The target is a bacterial AraC-type arabinose-binding/dimerisation domain-containing protein.

Target sequence: MIHQSLDKSVAKGWFVGPWNSAVPVPVGYANKGVNESHHHAQMFEIYLVARGTSTAVINQQIVHLQAGDMLVVEPGEMHTFSHSSDDYFHFVIQTPFIPGDKVQEDDKKQDADFPDKPDQDG

Starting minibinder sequence: HSEEEEEAELRFWKRIIPILRPARRVFSKVGPEIREEFDEALRRIAANQSPAVRELFKELLAEQ

Modelled complex:
């Protein structure tokens, strides 16, 4: 049984991916963008902004996002979301699916942050 | 805008929309609110795209 909710008290999560569906890549969401600087070695991240506004920082460039915006973060681009409106909501897609592709700046420890274990950012 | 830019835009969405289709189908089973949020986001994004890409979105949104 898959249970997903649009509960605003939950900051982010994964709706579907290769672990629970026939969808070949992770598709998730966030009510608040990830405020941790990181990058992916080979993966693209595609953000589809559904509601509200957010300030994203991509390799020190400020990007102001609003509903109807799409943002592509390419491999190697450091990114974080610093401020989001109360009603902010986006979908995120990682392509291709490469478990353990995340690199965090604060900790060089490469624990596997597999999308098939969505509690890794919590 | 230029034909080259519109063709690149079309190529991008032709790669992405096949990923969105099965995800959207699964969302209807997960929850109608999630499906509606996804569809509204797609409509807003489509409004900013070329006519050819808007047709791809229209076709996607017409599916069950």
């Amino acid at each position: 049984m898959i249970h997903q909710s649009l509960d605003k008290s939950v900051a982010k999560g994964w709706f579907v991916g290769p672990w629970n569906s026939a969808v070949p890549v992770p598709v998730g969401y966030a009510n608040k963008g990830v405020n941790e600087s990181h990058h992916h070695a080979q993966m693209f991240e595609i953000y589809l902004v559904a509601r509200g506004t957010s300030t994203a920082v991509i390799n020190q460039q400020i990007v102001h996002l609003q509903a109807g915006d799409m943002l592509v973060v390419e491999p190697g681009e450091m990114h974080t979301f610093s401020h989001s409106s109360d009603d902010y909501f986006h979908f995120v897609i990682q392509t291709p699916f490469i478990p353990g592709d995340k690199v965090q700046e604060d900790d060089k420890k490469q624990d596997a942050d597999f999308p098939d274990k969505p509690d890794q950012d919590g | 805008h230029s034909e080259e830019e519109e063709e690149a835009e079309l190529r991008f969405w032709k790669r992405i929309i096949p990923i969105l289709r099965p995800a959207r189908r699964v969302f209807s089973k997960v929850g109608p609110e999630i499906r509606e949020e996804f569809d509204e986001a797609l409509r807003r994004i489509a409004a900013n795209q070329s006519p050819a890409v808007r047709e791809l979105f229209k076709e996607l949104l017409a599916e069950q």

All structures and binding effects described here are computed, and it would take experiments to confirm them.

What does A23M+N48Q do to the starting binder?

A23, in the binder's first helix, grazes target V23 and V27, while N48, in the second helix, hydrogen-bonds to the backbone of target G68. Predicted binding is much weaker with the pair, so the starting design remains the parent sequence. The variant has no reliable placement on the target. Crowding by methionine or a disturbed hydrogen bond could be responsible.

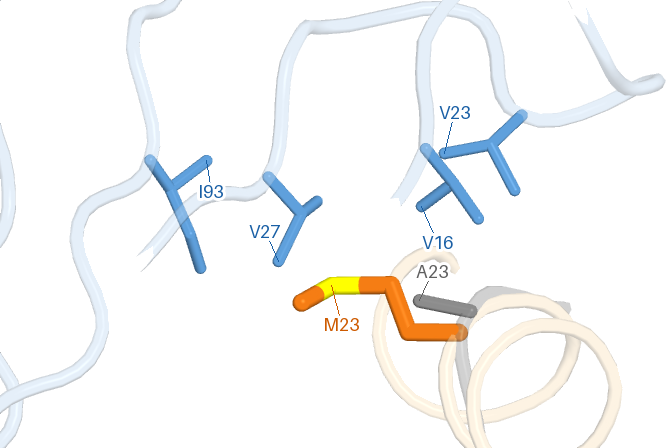
A23M is overlaid on the parent's pose near target V16, V23, V27 and I93, with the old side chain gray, the new one orange and target residues blue. Dashes in these pictures mark polar contacts in a single prediction; some don't hold up in repeat predictions, and the text doesn't count them.

How does the binder respond to V30A+L42K?

V30 in the first helix rests against target Q4, and L42 in the second just reaches target L48. This step is strongly disfavored by the calculation, which finds no convincing complex. Both mutations reduce hydrophobic character, and lysine adds a charge, but their effects cannot be separated.

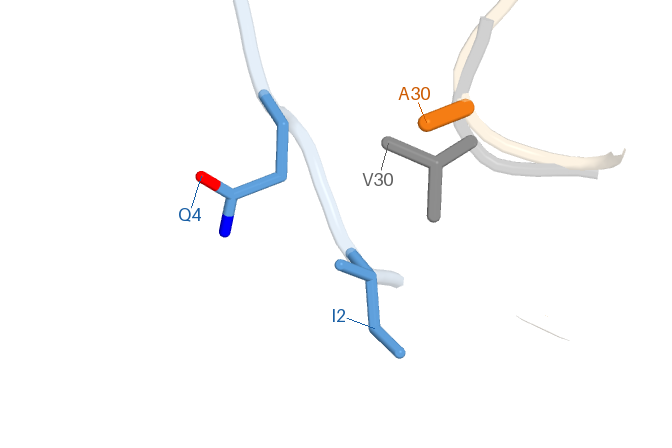
V30A is superimposed on the parent's pose beside target I2 and Q4.

What happens with F27P+E37F?

Binder F27 lies against target F15, V27 and F91, and binder E37 touches F91 while forming a salt bridge with target R51. Computed binding goes down, and the bound arrangement becomes uncertain. Proline removes an aromatic ring and may distort the first helix, while phenylalanine cannot form the salt bridge. Either could matter.

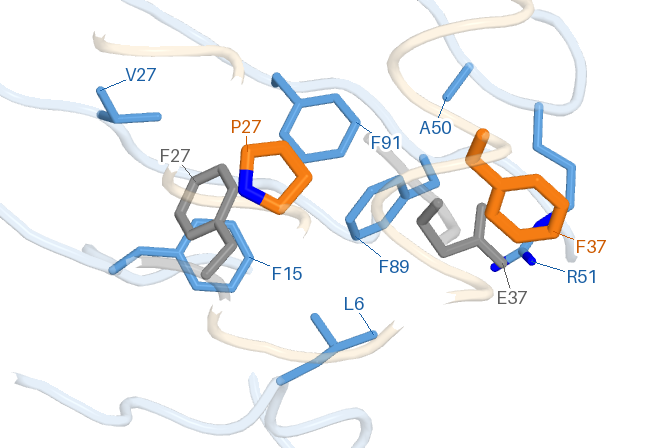
F27P+E37F is shown with target residues including F15, V27, R51 and F91.

What is the effect of V30L alone?

This mutation adds a carbon to the binder valine that meets target Q4. The variant is a poorer predicted binder and is set aside. Leucine may fit awkwardly in this version of the interface, but there is no dependable structure to show why.

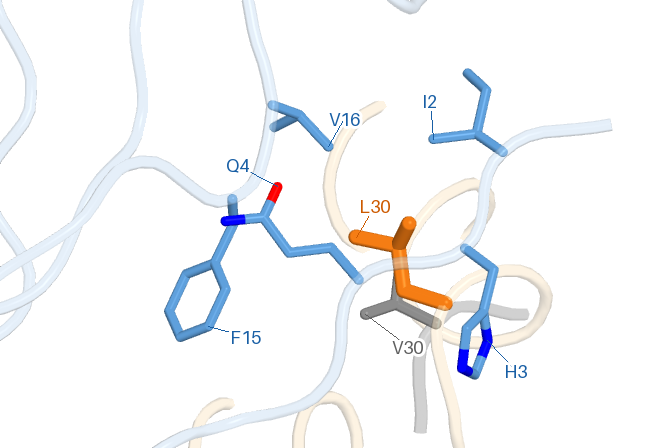
V30L appears beside target I2, H3, Q4, F15 and V16.

What comes of H1Q+R44L?

H1, at the binder's tip, has no lasting contact with the target, whereas R44 in the second helix lies on target A67 and G68. The pair is predicted to boost binding and becomes part of the parent sequence. Q1 also lacks a steady partner, L44 covers the same target residues as arginine, and binder V30 gains contact with target I2. Leucine plausibly suits the small, uncharged patch better, although neither mutation is tested alone.

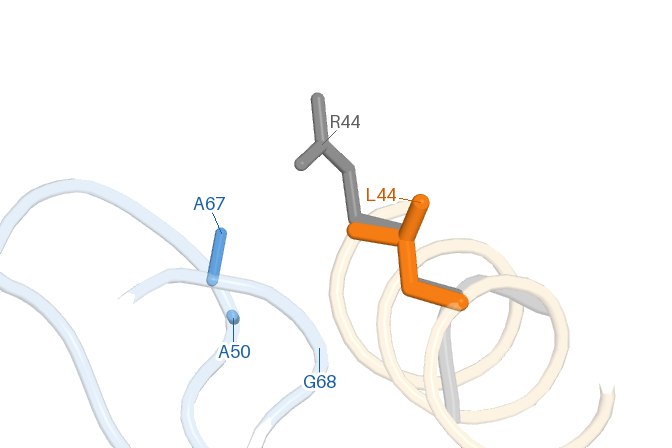
R44L is shown against target A50, A67 and G68.

How does F38M fare?

In the parent sequence, F38 of the second helix leans on target F91. Predicted binding is stronger with methionine, and the mutation is carried forward. M38 keeps that contact, and binder I34, one helical turn away, now reaches target F91 too. A flexible nonpolar chain may let its neighbors settle around the target's ring more easily than a rigid phenylalanine does.

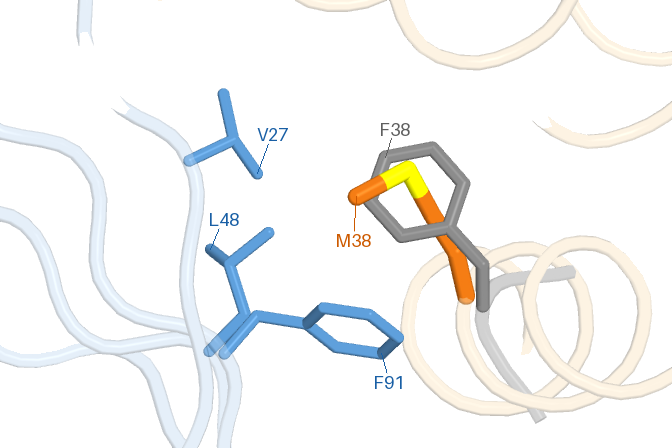
F38M is drawn with target V27, L48 and F91.

What does L44Y change?

Binder L44 sits on target A67 and G68. With tyrosine there, computed binding drops sharply, so leucine stays. No trustworthy complex emerges. Since both arginine and leucine can occupy this spot, the difficulty may be the broad, rigid ring so close to the target's backbone.

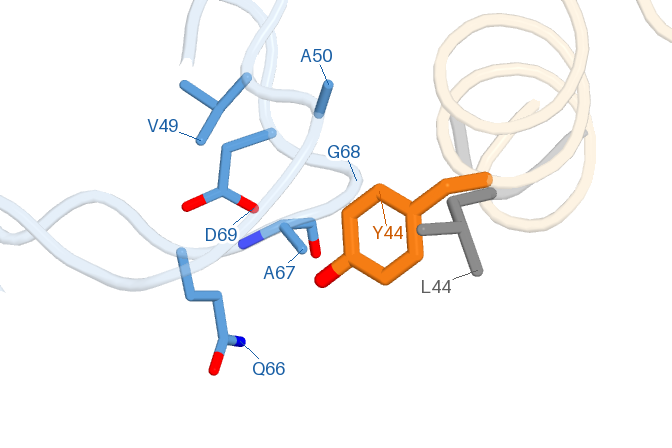
L44Y is overlaid on the parent's pose near target residues including A50, A67, G68 and D69.

Where does L20F+E37L lead?

L20 in the binder's first helix brushes target L48 and I93, and E37 in the second now lies against target L6, F89 and F91. The calculation disfavors this step. Yet F20 sits more fully on its two target partners, and L37 adds target A50 and R51. Elsewhere, binder V26 and F27 gain contacts, while binder F12 loses target I46. The added packing does not explain the result; removing a negative charge near target R51 is one possible cost.

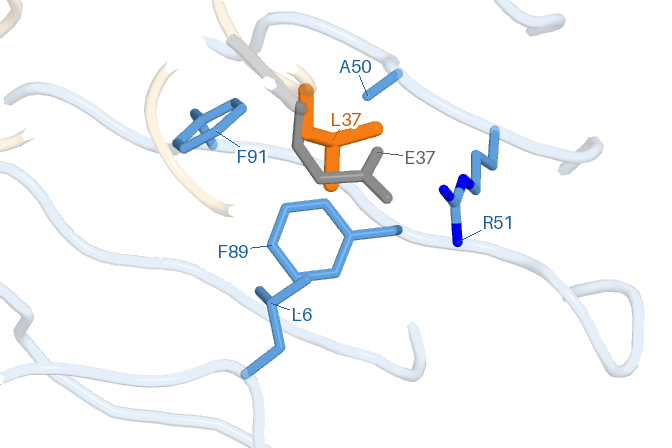
E37L is shown among target L6, A50, R51, F89 and F91.

What does V30L do in the current parent sequence?

Binder V30 now touches target I2, and its backbone hydrogen-bonds to target H3 and to the backbone of Q4. Predicted binding is essentially unchanged, and valine is retained. L30 contacts all three target residues and keeps the bond to H3, but loses the one to Q4, so gains and losses may cancel. The same mutation is disfavored in the starting design, which suggests that its effect depends on the surrounding interface.

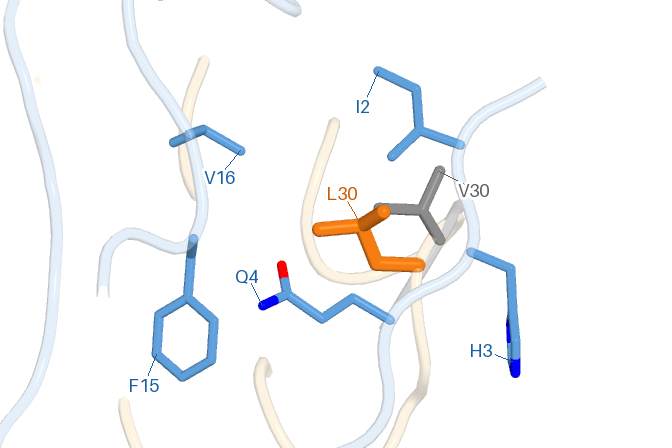
V30L is pictured with target I2, H3, Q4, F15 and V16.

How is the interface affected by I34Q?

I34, in the binder's second helix, nestles between the target loop residues Q4, S5 and L6 and the rings of target F15 and F91. The mutation is predicted to diminish binding greatly, and the binder can no longer be placed with confidence. A polar amide is probably ill suited to this largely nonpolar site, where it would shed water without finding good replacement partners.

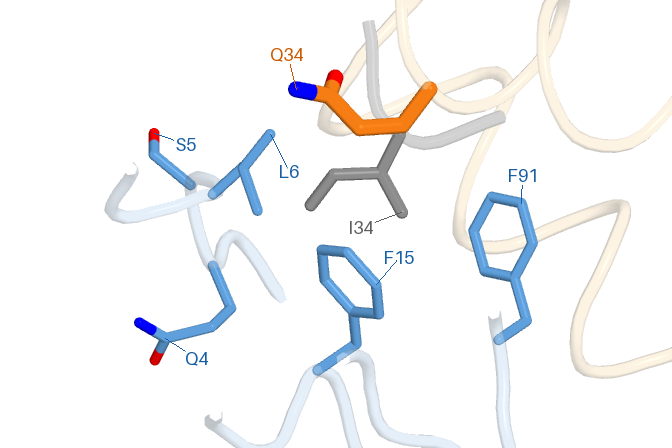
I34Q is shown with target Q4, S5, L6, F15 and F91.

What about A23I+I34Y?

Binder A23 touches target V23, while binder I34 spans target Q4, S5, L6, F15 and F91. This variant is a far poorer predicted binder. I23 contacts target V27 and I93 instead, and Y34 hydrogen-bonds to the backbone of target Q4 and S5 but leaves F91. Binder V30 and E33 also lose their hydrogen bonds to target H3, Q4 and L6. The larger side chains may shift the binder against this loop, costing more than the new bonds return.

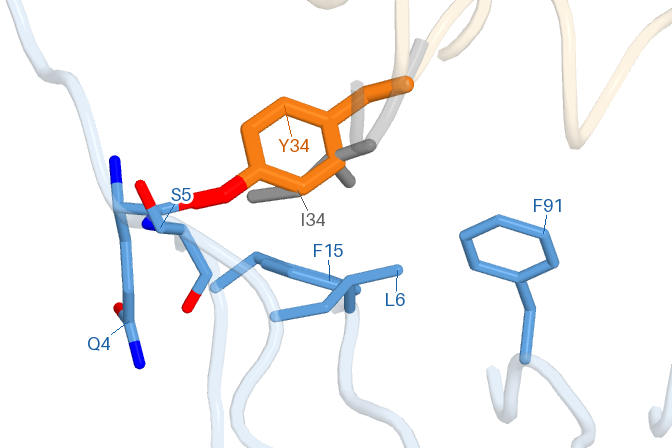
I34Y appears among target Q4, S5, L6, F15 and F91.

What follows from W13F+I34V?

Both mutations shrink a nonpolar binder residue: W13 rests on target M70, and I34 links the target's Q4 to L6 stretch with F15 and F91. Predicted binding is weaker. F13 still meets M70, and V34 keeps both target rings but no longer reaches the loop. Among other shifts, binder V30 loses its backbone bond to target Q4. Valine may be too short to bridge the site, though W13F could also contribute.

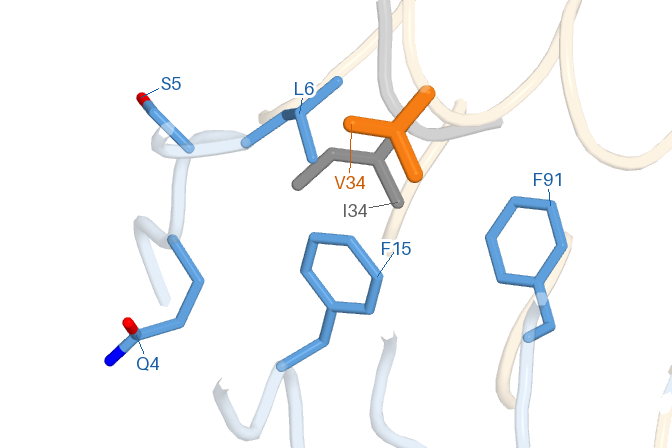
I34V is drawn beside target Q4, S5, L6, F15 and F91.

How does the calculation treat F27I+M38E?

Binder F27 contacts target F15 and V16, and binder M38 contacts target F91. The pair is heavily disfavored, leaving no well-defined bound structure. Losing a ring and placing a charge beside this nonpolar stretch of target strands are both plausible causes.

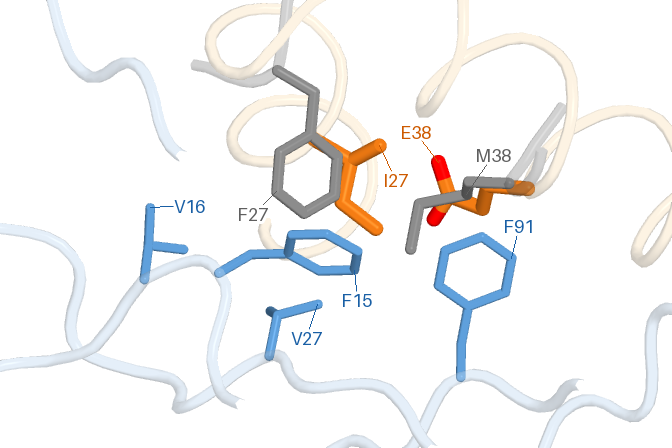
F27I+M38E is shown with target F15, V16, V27 and F91.

What is the result of A41S+I45N?

These positions lie a turn apart on the binder's second helix, with A41 on target A50 and I45 on target L48 and G68. Computed binding goes down steeply, and the binder's position is unresolved. Both replacements are polar, so they probably match this nonpolar surface poorly, though the share of each is unknown.

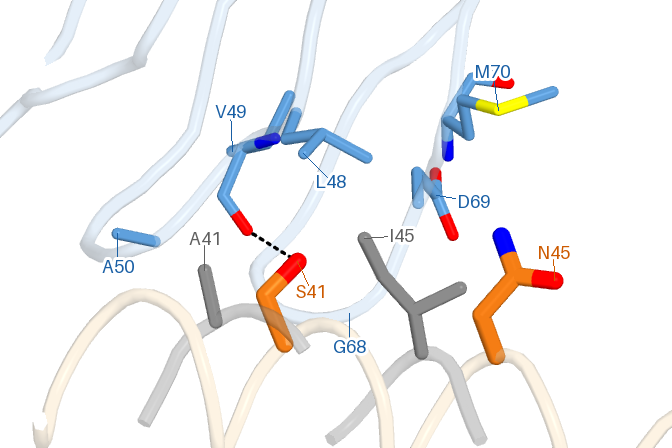
A41S+I45N is pictured near target residues including L48, A50, G68 and M70.

How does E37Y compare with the parent sequence?

Binder E37 lies along target L6, F89 and F91. Computed binding holds about level, and glutamate stays. Y37 keeps those partners and also touches and hydrogen-bonds to target R51, while binder E33 loses its bond to the backbone of target L6. One interaction may offset the other. The site seems to tolerate a ring that carries a polar tip.

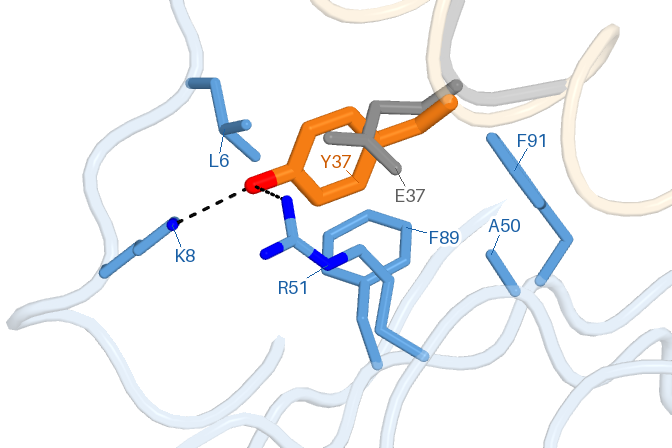
E37Y is shown with target L6, K8, A50, R51, F89 and F91.

What does F12R+L20Q bring?

In the binder's first helix, F12 covers target I46, M70 and V72, and L20 lightly contacts target L48 and I93. The step is predicted to diminish binding severely and yields no credible complex. All those target side chains are nonpolar, so a charge and an amide are likely mismatches. Either mutation might also unsettle the binder's own fold.

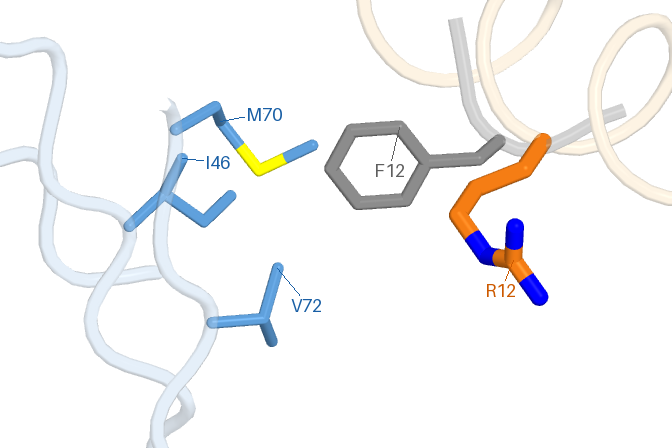
F12R is superimposed on the parent's pose beside target I46, M70 and V72.

And what does F12L+N48K bring?

Binder F12 covers target I46, M70 and V72, while binder N48 now only skims target G68. Computed binding goes up, and both mutations join the parent sequence. L12 makes just light contact with target M70 and V72. K48 lies on target G68, hydrogen-bonds to the backbone of A67 and forms a salt bridge with D69. Along the first helix, binder V26 and F27 gain contacts as I19 and A23 lose some. Lysine's reach and positive charge offer a likely explanation, but its effect is not isolated from that of F12L.

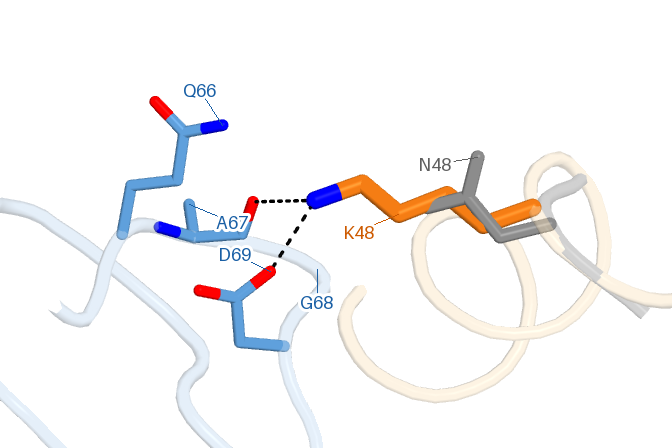
N48K is shown alongside target Q66, A67, G68 and D69.

What happens with I45L?

Binder I45 sits against target L48 and G68, and the mutation moves its branch point without changing its size. Predicted binding is weaker, so isoleucine is kept. L45 holds target G68 but trades L48 for M70. Binder A41 and L42 pick up target L48, and binder E33 loses target S5. Side-chain shape seems to matter here as well as hydrophobicity.

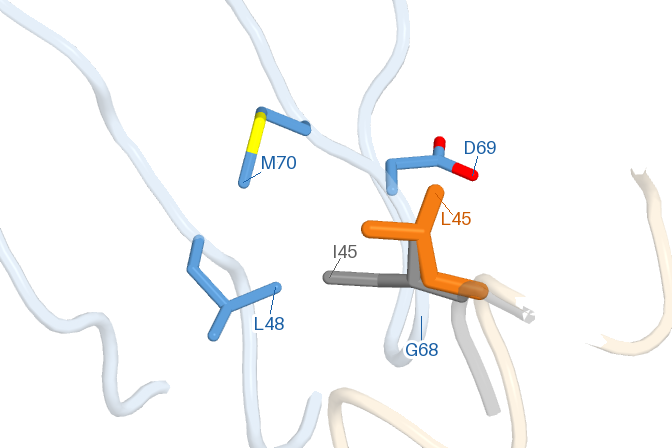
I45L is drawn with target L48, G68, D69 and M70.

Which design comes out best overall?

The design carrying H1Q+F12L+F38M+R44L+N48K is a far better predicted binder than the starting sequence, and its interface is modelled with confidence.

Final sequence: QSEEEEEAELRLWKRIIPILRPARRVFSKVGPEIREEMDEALRLIAAKQSPAVRELFKELLAEQ

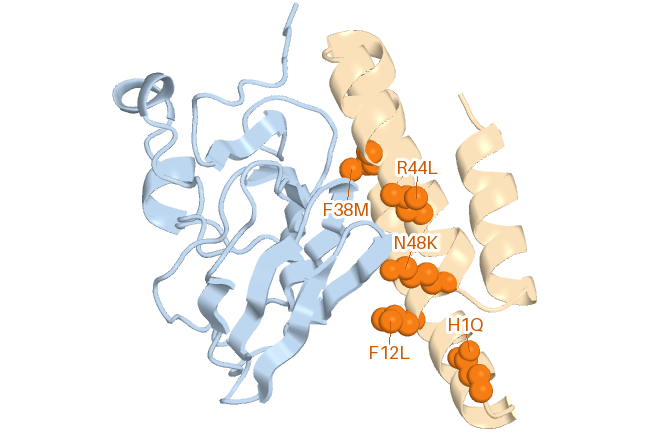
The whole final complex is shown with the target pale blue, the binder pale orange and the side chains that differ from the start as orange spheres.

What does this target want from a binder?

The predictions favor well-fitted nonpolar side chains over the target's strands. Binder I34 has the clearest support, joining target F15 and F91 to the nearby loop, which binder V30 and E33 hold through hydrogen bonds. Flexible methionine is preferred to phenylalanine at binder position 38, and isoleucine to leucine at 45. Leucine suits position 44. Binder W13, F27 and A41 also line the interface, though the evidence for them comes from paired mutations.

Around this core, the calculations favor polar partners for the target's charges: lysine at binder position 48 for target D69, and glutamate or tyrosine at 37 for target R51. They argue against a bulky ring at 44 and against glutamine at 34. Paired steps also caution against resizing I34, putting proline at 27, and placing polar or charged groups at 12, 20, 38, 41 or 45. Extra contacts alone do not ensure stronger predicted binding, particularly when they come at the expense of hydrogen bonds to the target's loop.